Shaping a nanobody against Syd

The SecY-interacting protein Syd, from Eubacteriales, offers the starting nanobody a surface of loops and strands, with acidic side chains and a methionine in one part and arginines in another. Every structure here is a model, and computation, not measurement, decides whether a mutation strengthens, weakens or maintains binding.

Target sequence: MSMKEAFDAFFEEMTQNWLQKRGIPPQAPCNEKRRPTGLFLLETLNDKGYAQWSPKEQESKVDFKEIENKLGFSIHPQIKEFLSTYWFLPLDGIIHTTSGEVELRLSGLTMYTNIEERIKSSFNSEGTHYLTDHKYFLIGTFCSIGGDDSFLVQVNNDTGEVTAVEVMDKVSIKLANSIEELLRNMKGIW

Starting nanobody: QVQLVESGGGLVQAGGSLRLSCAASGFTSGPSYTWWYRQAPGKEREWVAAINNKRGSTWYADSVKGRFTISRDNAKNTVYLQMNSLKPEDTAVYYCNVMADVDPRGRRSYWGQGTQVTVSA

Computed backbone of the complex, before any changes:
Amino acid sequence: MSMKEAFDAFFEEMTQNWLQKRGIPPQAPCNEKRRPTGLFLLETLNDKGYAQWSPKEQESKVDFKEIENKLGFSIHPQIKEFLSTYWFLPLDGIIHTTSGEVELRLSGLTMYTNIEERIKSSFNSEGTHYLTDHKYFLIGTFCSIGGDDSFLVQVNNDTGEVTAVEVMDKVSIKLANSIEELLRNMKGIW
Amino acid sequence: QVQLVESGGGLVQAGGSLRLSCAASGFTSGPSYTWWYRQAPGKEREWVAAINNKRGSTWYADSVKGRFTISRDNAKNTVYLQMNSLKPEDTAVYYCNVMADVDPRGRRSYWGQGTQVTVSA
Repeated sequence: MSMKEAFDAFFEEMTQNWLQKRGIPPQAPCNEKRRPTGLFLLETLNDKGYAQWSPKEQESKVDFKEIENKLGFSIHPQIKEFLSTYWFLPLDGIIHTTSGEVELRLSGLTMYTNIEERIKSSFNSEGTHYLTDHKYFLIGTFCSIGGDDSFLVQVNNDTGEVTAVEVMDKVSIKLANSIEELLRNMKGIW
Repeated sequence: QVQLVESGGGLVQAGGSLRLSCAASGFTSGPSYTWWYRQAPGKEREWVAAINNKRGSTWYADSVKGRFTISRDNAKNTVYLQMNSLKPEDTAVYYCNVMADVDPRGRRSYWGQGTQVTVSA
């Protein structure tokens, strides 16, 4: 099972949900002048400041060995694949777990993202009293379980397991065995 | 747009009290947590206290436990930091903070402008 296949399945589901529920392809707030992403179809920009967007497959290879040498720790293969397959805006989705319905947003990765800096910031979240010390990769900063949105989405750098973690009491709920599985199980929302 | 406005700072003698307020607006759905941080001149910003805005659970840094109390008035969408038994080392600019969902660089924090607290000996 490839990361690309998991992304493709998610993007198809997201697009179908938008078309069925909104009658249009996926849109997002567009401010390419101030925050360029490279992902918007600018000819679709409307009078409310929204435009259509689509993910783009990454063409260049990321040199993770160089990054790992600079950082002083290894990065889990699932995290590397997640960071090197597509460029995309934040991904909104719903999954169903034994703990109930989970709504979540995975952080995006634009064509102008510095991958090394994204890795640094995702392994060190000091500003939220949530320190990972390279043990966990923060893949999403919004996660709601039963209307309780005090969770973050993280990936265990040793195992690849994806969990929702409550930001203060650190209660955790398993979401998936891997990022690939998470993407396969997410239904895109509109 | 999200806005956080701190108030209630000022000059106070050691042993005195102040109550800080953090008024929040512009949220589509309110964040679950509000944090207080402080930064003294030449020091790193440090966490002080947190409240879960829905459940009411509270957490405190060791340096302020027993002296500071964080609370929330849901009707006013305002979080308070009651600071008692103030010490000169509590002198700092105090900031409230909430976390909201991400741009591509990870999480995005929203911060107020800060309110100065000065504790004289």

Numbering runs sequentially along each chain, without an antibody scheme. Mutations are always in the nanobody, and each mutant is compared with the parent sequence, the best design so far.

1. What does G30P+S32Y+M99Y+G106T do? In CDR1, G30 has no stable contact, while S32 hydrogen-bonds to Syd's D149 and rests against S150. In CDR3, M99 and G106 graze Syd's T141, and M99 also T128. Predicted binding is much weaker. No reliable pose emerges, and the blame cannot be assigned among the mutations.

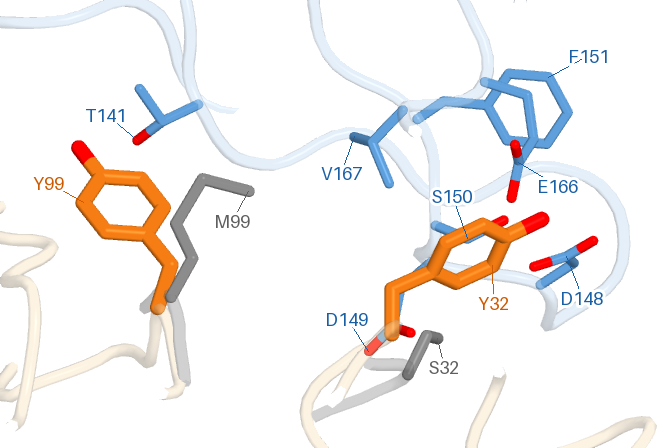
M99Y and S32Y on the parent pose near Syd's T141, D149 and S150, with old side chains gray, new ones orange and target residues blue. These views use one predicted model apiece and draw its polar contacts as dashes; only those that persist from model to model count as bonds in the text.

2. Can CDR2 take R55T, when the arginine forms salt bridges with Syd's D148 and E166? Predicted binding is far weaker, with no convincing placement. Short, neutral threonine probably cannot replace a long positive side chain between two carboxylates.

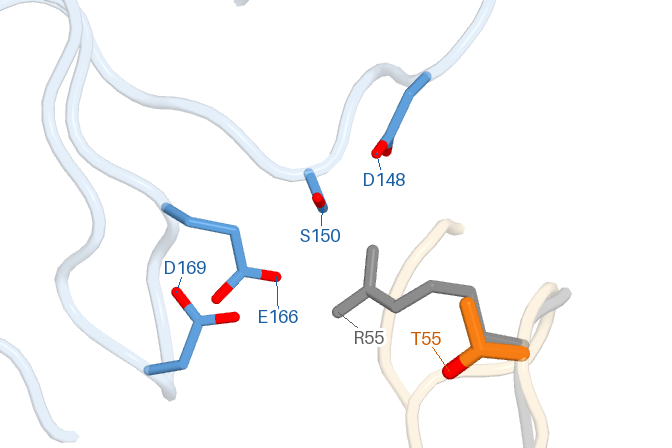
R55T on the parent pose, with Syd's D148 and E166.

3. What about G106T alone, at a glycine that only brushes Syd's T141? Predicted binding becomes much weaker and the pose uncertain. So faint a contact explains little, though this loop conformation may need glycine's flexibility.

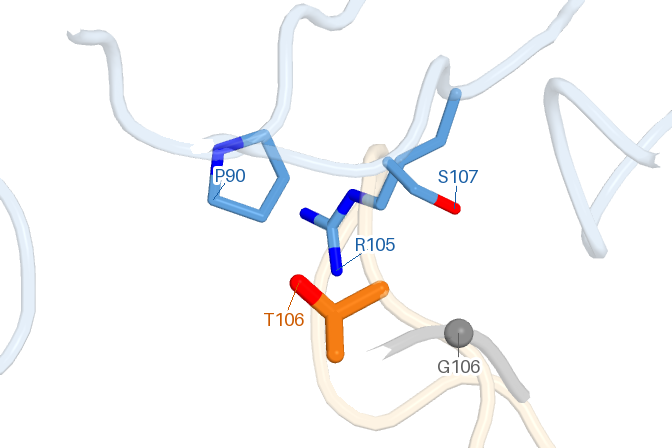
G106T on the parent pose, with Syd's P90, R105 and S107.

4. Does M99I suit a position in light contact with Syd's T128 and T141? It makes predicted binding far weaker, leaving no dependable pose. Both side chains are hydrophobic, but isoleucine branches beside the backbone and may not fit where flexible methionine does.

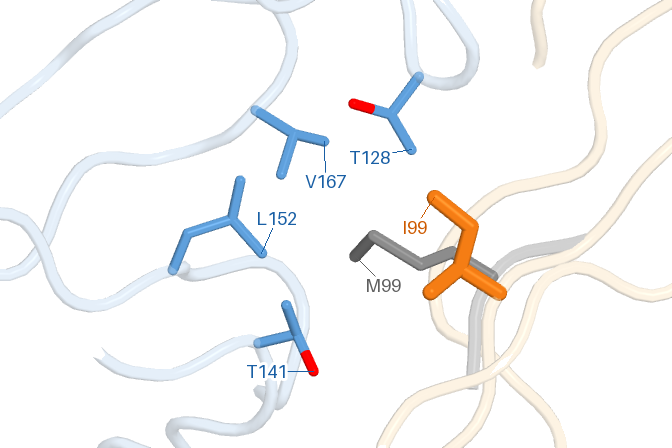
M99I on the parent pose, with Syd's T128, T141 and L152.

5. How does CDR3 respond to M99E+P104S+R107A+S109G? M99 grazes Syd's T128 and T141, P104 has no lasting contact, R107 lies against Syd's T141, and S109 skims G127. Predicted binding is much weaker, and the complex is unresolved. Lost packing, a new charge or a looser loop could each contribute.

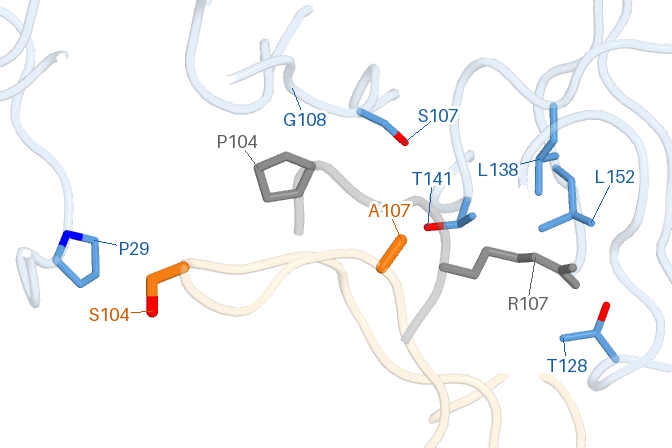
R107A and P104S on the parent pose, with Syd's S107, L138 and T141.

6. What follows from W35S, where the CDR1 tryptophan packs against Syd's M168? The model finds no trustworthy pose, and predicted binding is far weaker. Serine presumably leaves a gap in the nonpolar wall around that methionine.

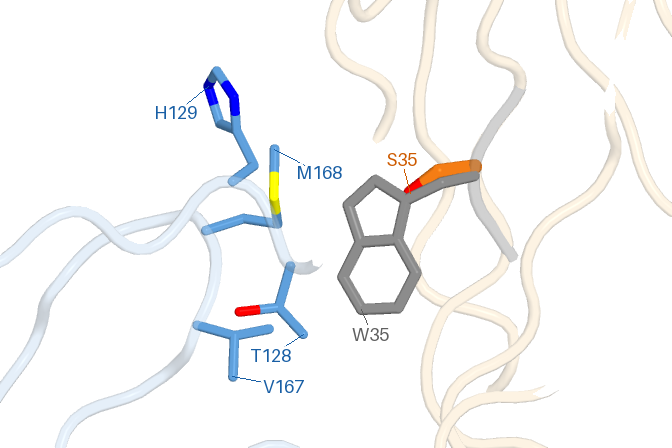
W35S on the parent pose, with Syd's H129 and M168.

7. What happens with K54N+P104V+G106T+R108Y? K54 forms a salt bridge with Syd's D149, P104 has no stable partner, G106 brushes Syd's T141, and R108 sits near the like charge of Syd's R35. Predicted binding is stronger, and this becomes the parent sequence. In a shifted pose, Y108 hydrogen-bonds to Syd's S107 and R118 and packs among S121, S122, L138 and T141. N54 stays against Syd's D149, V104 meets T110, and T106 reaches T113, N114, E117 and R118. Trading repulsion for aromatic packing plausibly helps, but no single mutation can take the credit. G106T, harmful alone in the model, is tolerated in this company.

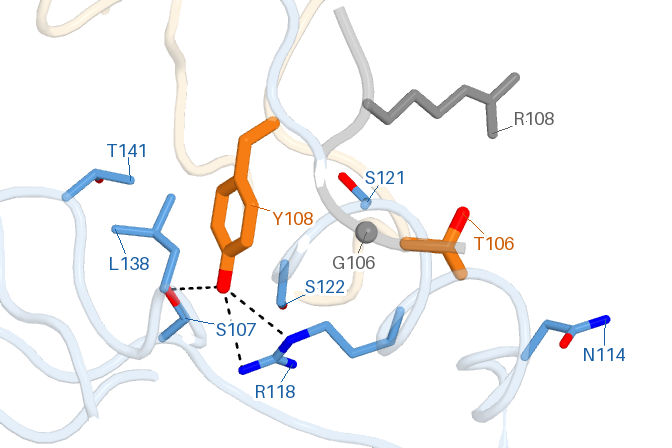
R108Y and G106T near Syd's S107, R118, S121 and L138, with the old binder laid onto the new pose.

8. How does M99I fare now that the methionine packs against Syd's Y130? Predicted binding is again much weaker, without a credible pose. The same result in both backgrounds suggests that hydrophobicity is not enough here.

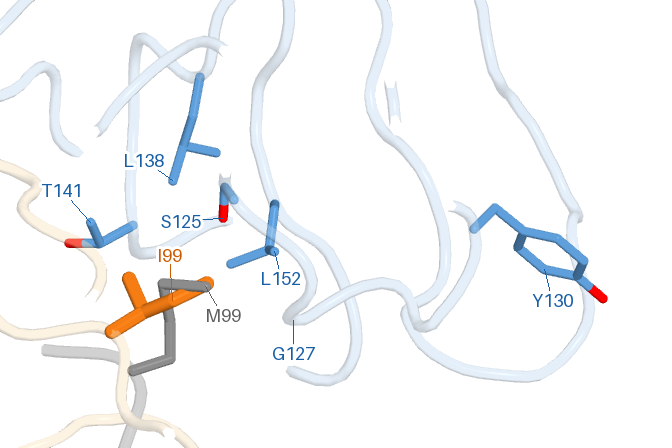
M99I with Syd's Y130, L138 and L152.

9. Does R107Q matter, given that the arginine hardly touches Syd's S121? Predicted binding grows stronger, and the mutation is kept. Glutamine touches just as little, but nanobody D103 gains a salt bridge with Syd's R34 and V104 meets K33, while T106 leaves N114. Removing a positive charge may let CDR3 settle nearer this basic loop.

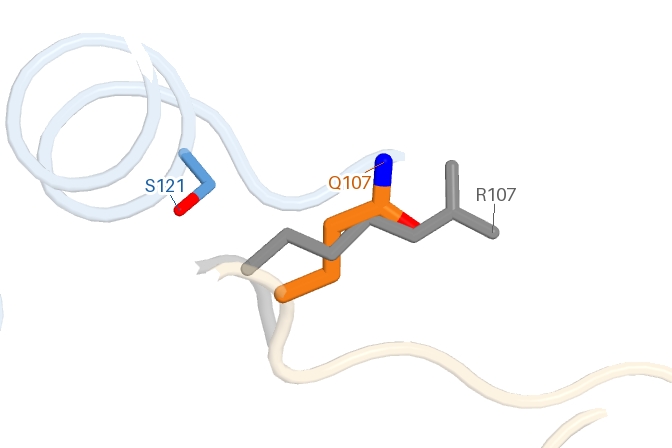
R107Q with Syd's S121.

10. Where does M99L+D101I+Y108H+S109K lead? M99 packs against Syd's T128, T141 and L152, and Y108 against S121, S122, L138 and T141. D101 hydrogen-bonds to Syd's S107, and S109 to the backbone of E126. Predicted binding is far weaker, with no settled pose. Several CDR3 anchors change together, so their separate costs are unknown.

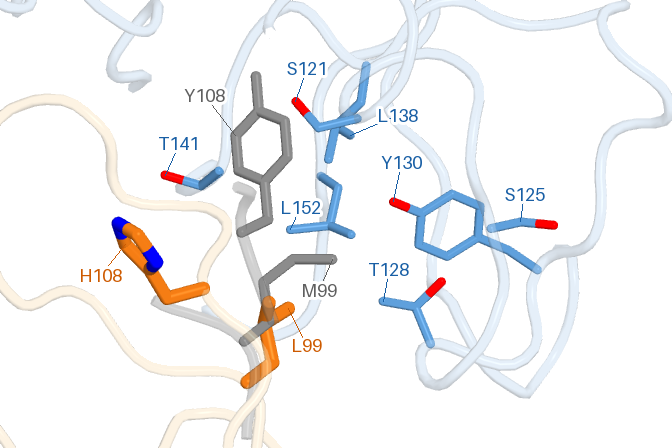
Y108H and M99L with Syd's S121, Y130, L138 and L152.

11. What of N52H+N54W+W59N+V98N? In CDR2, N52 hydrogen-bonds to Syd's S150, N54 rests on D149, and W59 covers M168 and bonds to D169. In CDR3, V98 grazes Syd's T128. Much weaker predicted binding follows, and no placement is reliable. Crowding at Syd's acidic loop or loss of the W59 ring could be responsible.

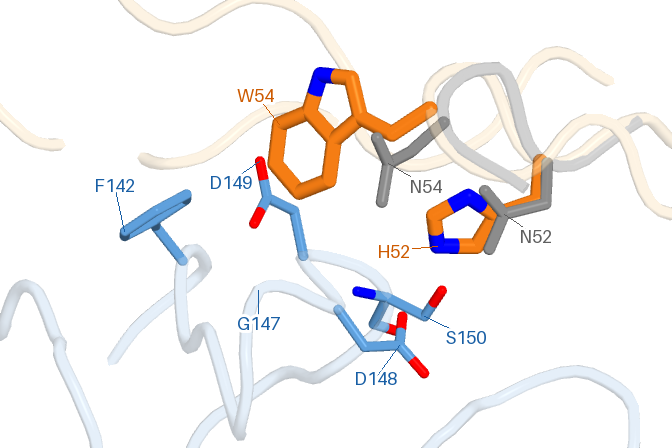
N54W and N52H on the parent pose, with Syd's D148, D149 and S150.

12. What comes of S32V, now that the serine only skims Syd's D149? Predicted binding is stronger, making this the parent sequence. Valine packs against Syd's T141, and nanobody G26 gains a backbone hydrogen bond to Syd's K33, although Y33 loses its bond to Syd's S150 backbone and M99 leaves T141. A small nonpolar group probably suits threonine's methyl better than an underused hydroxyl does.

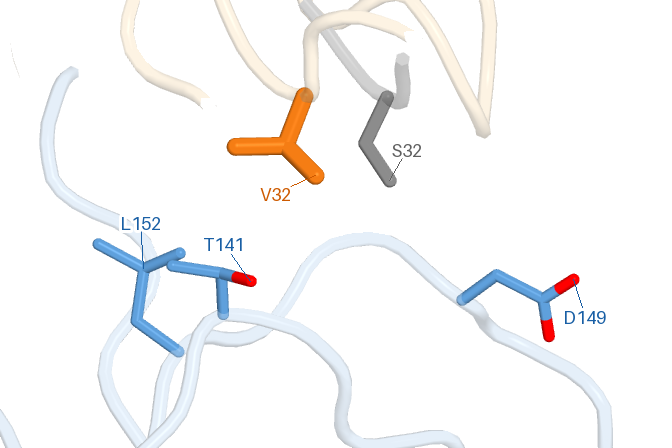
S32V with Syd's T141, D149 and L152.

13. Can Y108K substitute for a tyrosine that hydrogen-bonds to Syd's S107 and S121 and packs against S122, L138 and T141? Predicted binding is far weaker. Lysine holds no lasting contact, the pose moves, and nanobody R55 loses its salt bridge to Syd's D148. This uncharged patch seems to favor a broad ring over a charged chain.

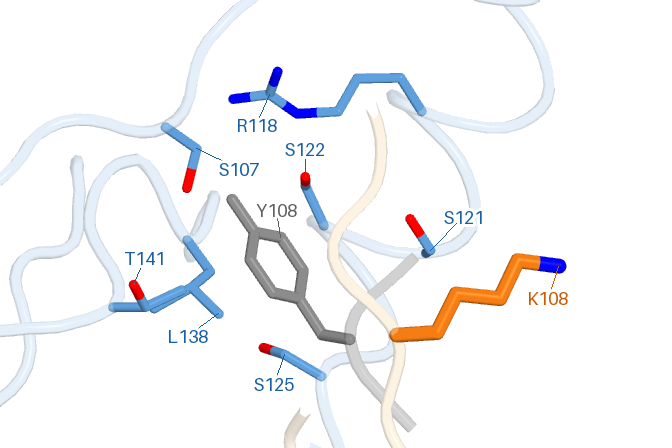
Y108K with Syd's S107, S121, L138 and T141.

14. What does W59I change, where tryptophan spans Syd's E166, M168 and D169 and hydrogen-bonds to the last? Predicted binding is weaker. Isoleucine retains only Syd's M168, and other contacts rearrange. It preserves some nonpolar packing but lacks the indole's breadth and NH donor, a likely cause of the loss.

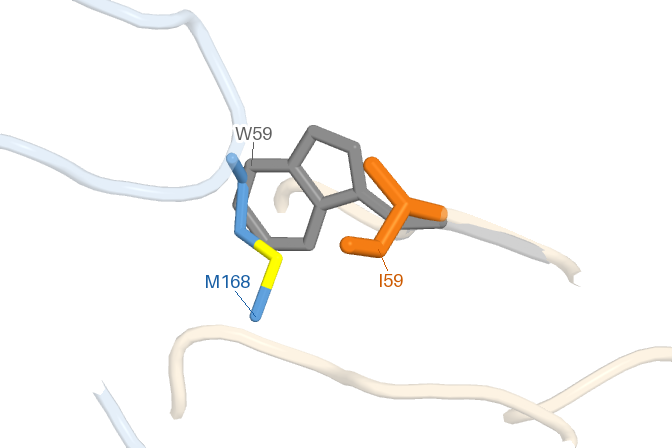
W59I with Syd's M168, the old binder laid onto the new pose.

15. How about V104Q, at a valine lying against Syd's K33 and R34? Predicted binding is essentially unchanged, and the parent sequence stays. Glutamine hydrogen-bonds to Syd's K33 backbone and packs on Y112, apparently exchanging one set of contacts for another of similar worth.

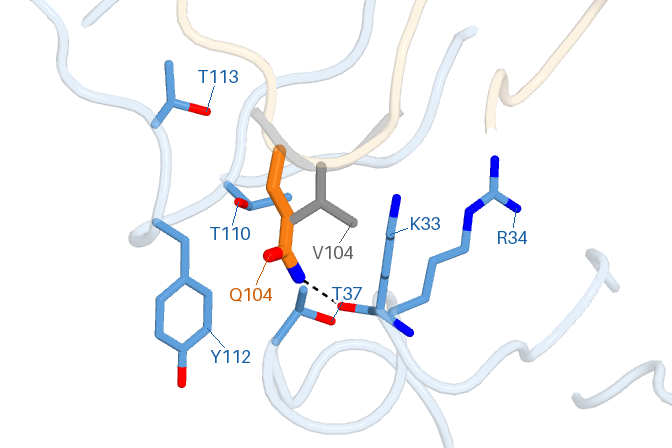
V104Q with Syd's K33, R34 and Y112.

16. Is N97D felt at a CDR3 position that just brushes Syd's G127 and T128? It gives weaker predicted binding. Aspartate still grazes Syd's T128, while nanobody W35 trades Syd's H129 for Y130. These contacts explain little, though a negative charge near Syd's E126 may be unfavorable.

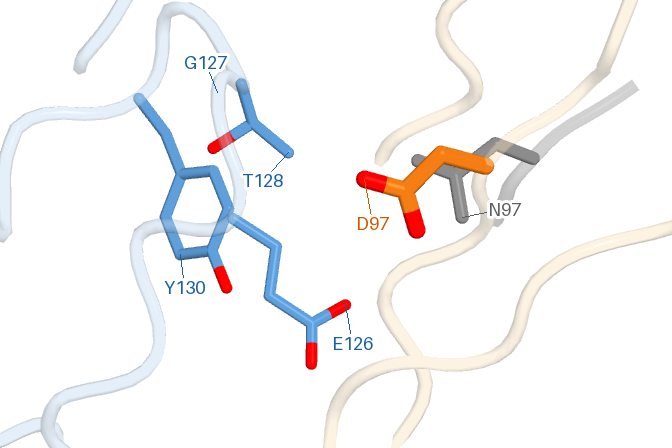
N97D with Syd's E126, G127 and T128.

17. Would Y108R serve in place of the tyrosine's hydrogen bonds and packing around Syd's S107, S121 and L138? Predicted binding is much weaker. The restored arginine scarcely reaches Syd's S121, nanobody D103 loses its bridge to Syd's R34, and nanobody R105 comes near the like-charged R35 of Syd. This reversal isolates tyrosine's contribution in the present background and, as with lysine, points to the value of a neutral ring.

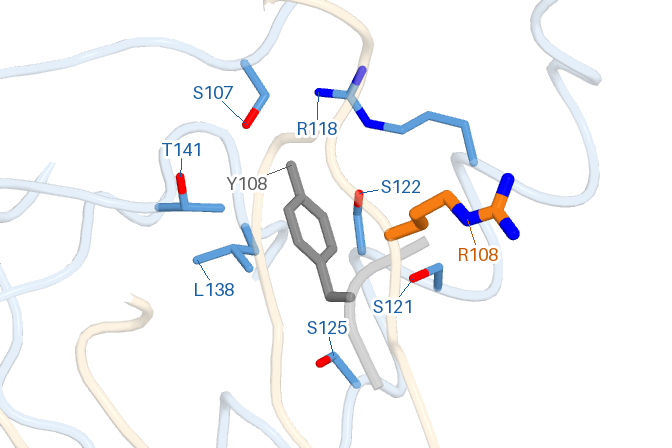
Y108R with Syd's S107, R118, S121 and L138.

18. What is the effect of A50S, where the CDR2 alanine touches Syd's M168? Predicted binding stays about the same, so alanine remains. Serine keeps that contact, probably because it is similarly small, although nanobody G26 loses its bond to Syd's K33.

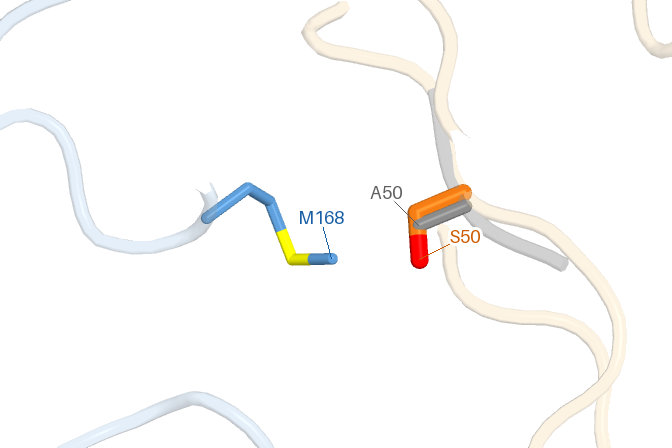
A50S with Syd's M168.

The best design is mutant 12, which carries S32V+K54N+P104V+G106T+R107Q+R108Y. Its predicted binding is far stronger than the starting nanobody's, and its interface is modelled with confidence.

Final nanobody: QVQLVESGGGLVQAGGSLRLSCAASGFTSGPVYTWWYRQAPGKEREWVAAINNNRGSTWYADSVKGRFTISRDNAKNTVYLQMNSLKPEDTAVYYCNVMADVDVRTQYSYWGQGTQVTVSA

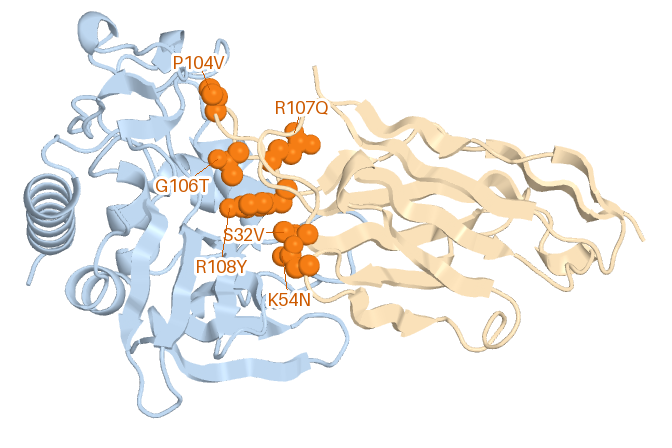
The whole final complex, with Syd pale blue, the nanobody pale orange and side chains that differ from the start as orange spheres.

What does Syd want from a binder? The predictions favor an aromatic wall around its M168, built from nanobody Y33, W35, W47 and W59, with a small residue at position 50. The tryptophans at 35 and 59 both outperform their smaller replacements. Beside them, R55 supplies a long positive side chain for Syd's D148.

In CDR3, the predictions favor tyrosine at 108, bonding to Syd's S107 and packing against L138 and T141, and flexible methionine at 99, reaching Syd's Y130 and L152. Nanobody D101 and D103 add polar links to Syd's S107 and R34. Position 32 prefers valine to serine, 107 prefers glutamine to arginine, and 104 accepts valine or glutamine. The models argue against positive charge at 108, aspartate at 97, isoleucine at 99, and threonine at 106 when introduced alone.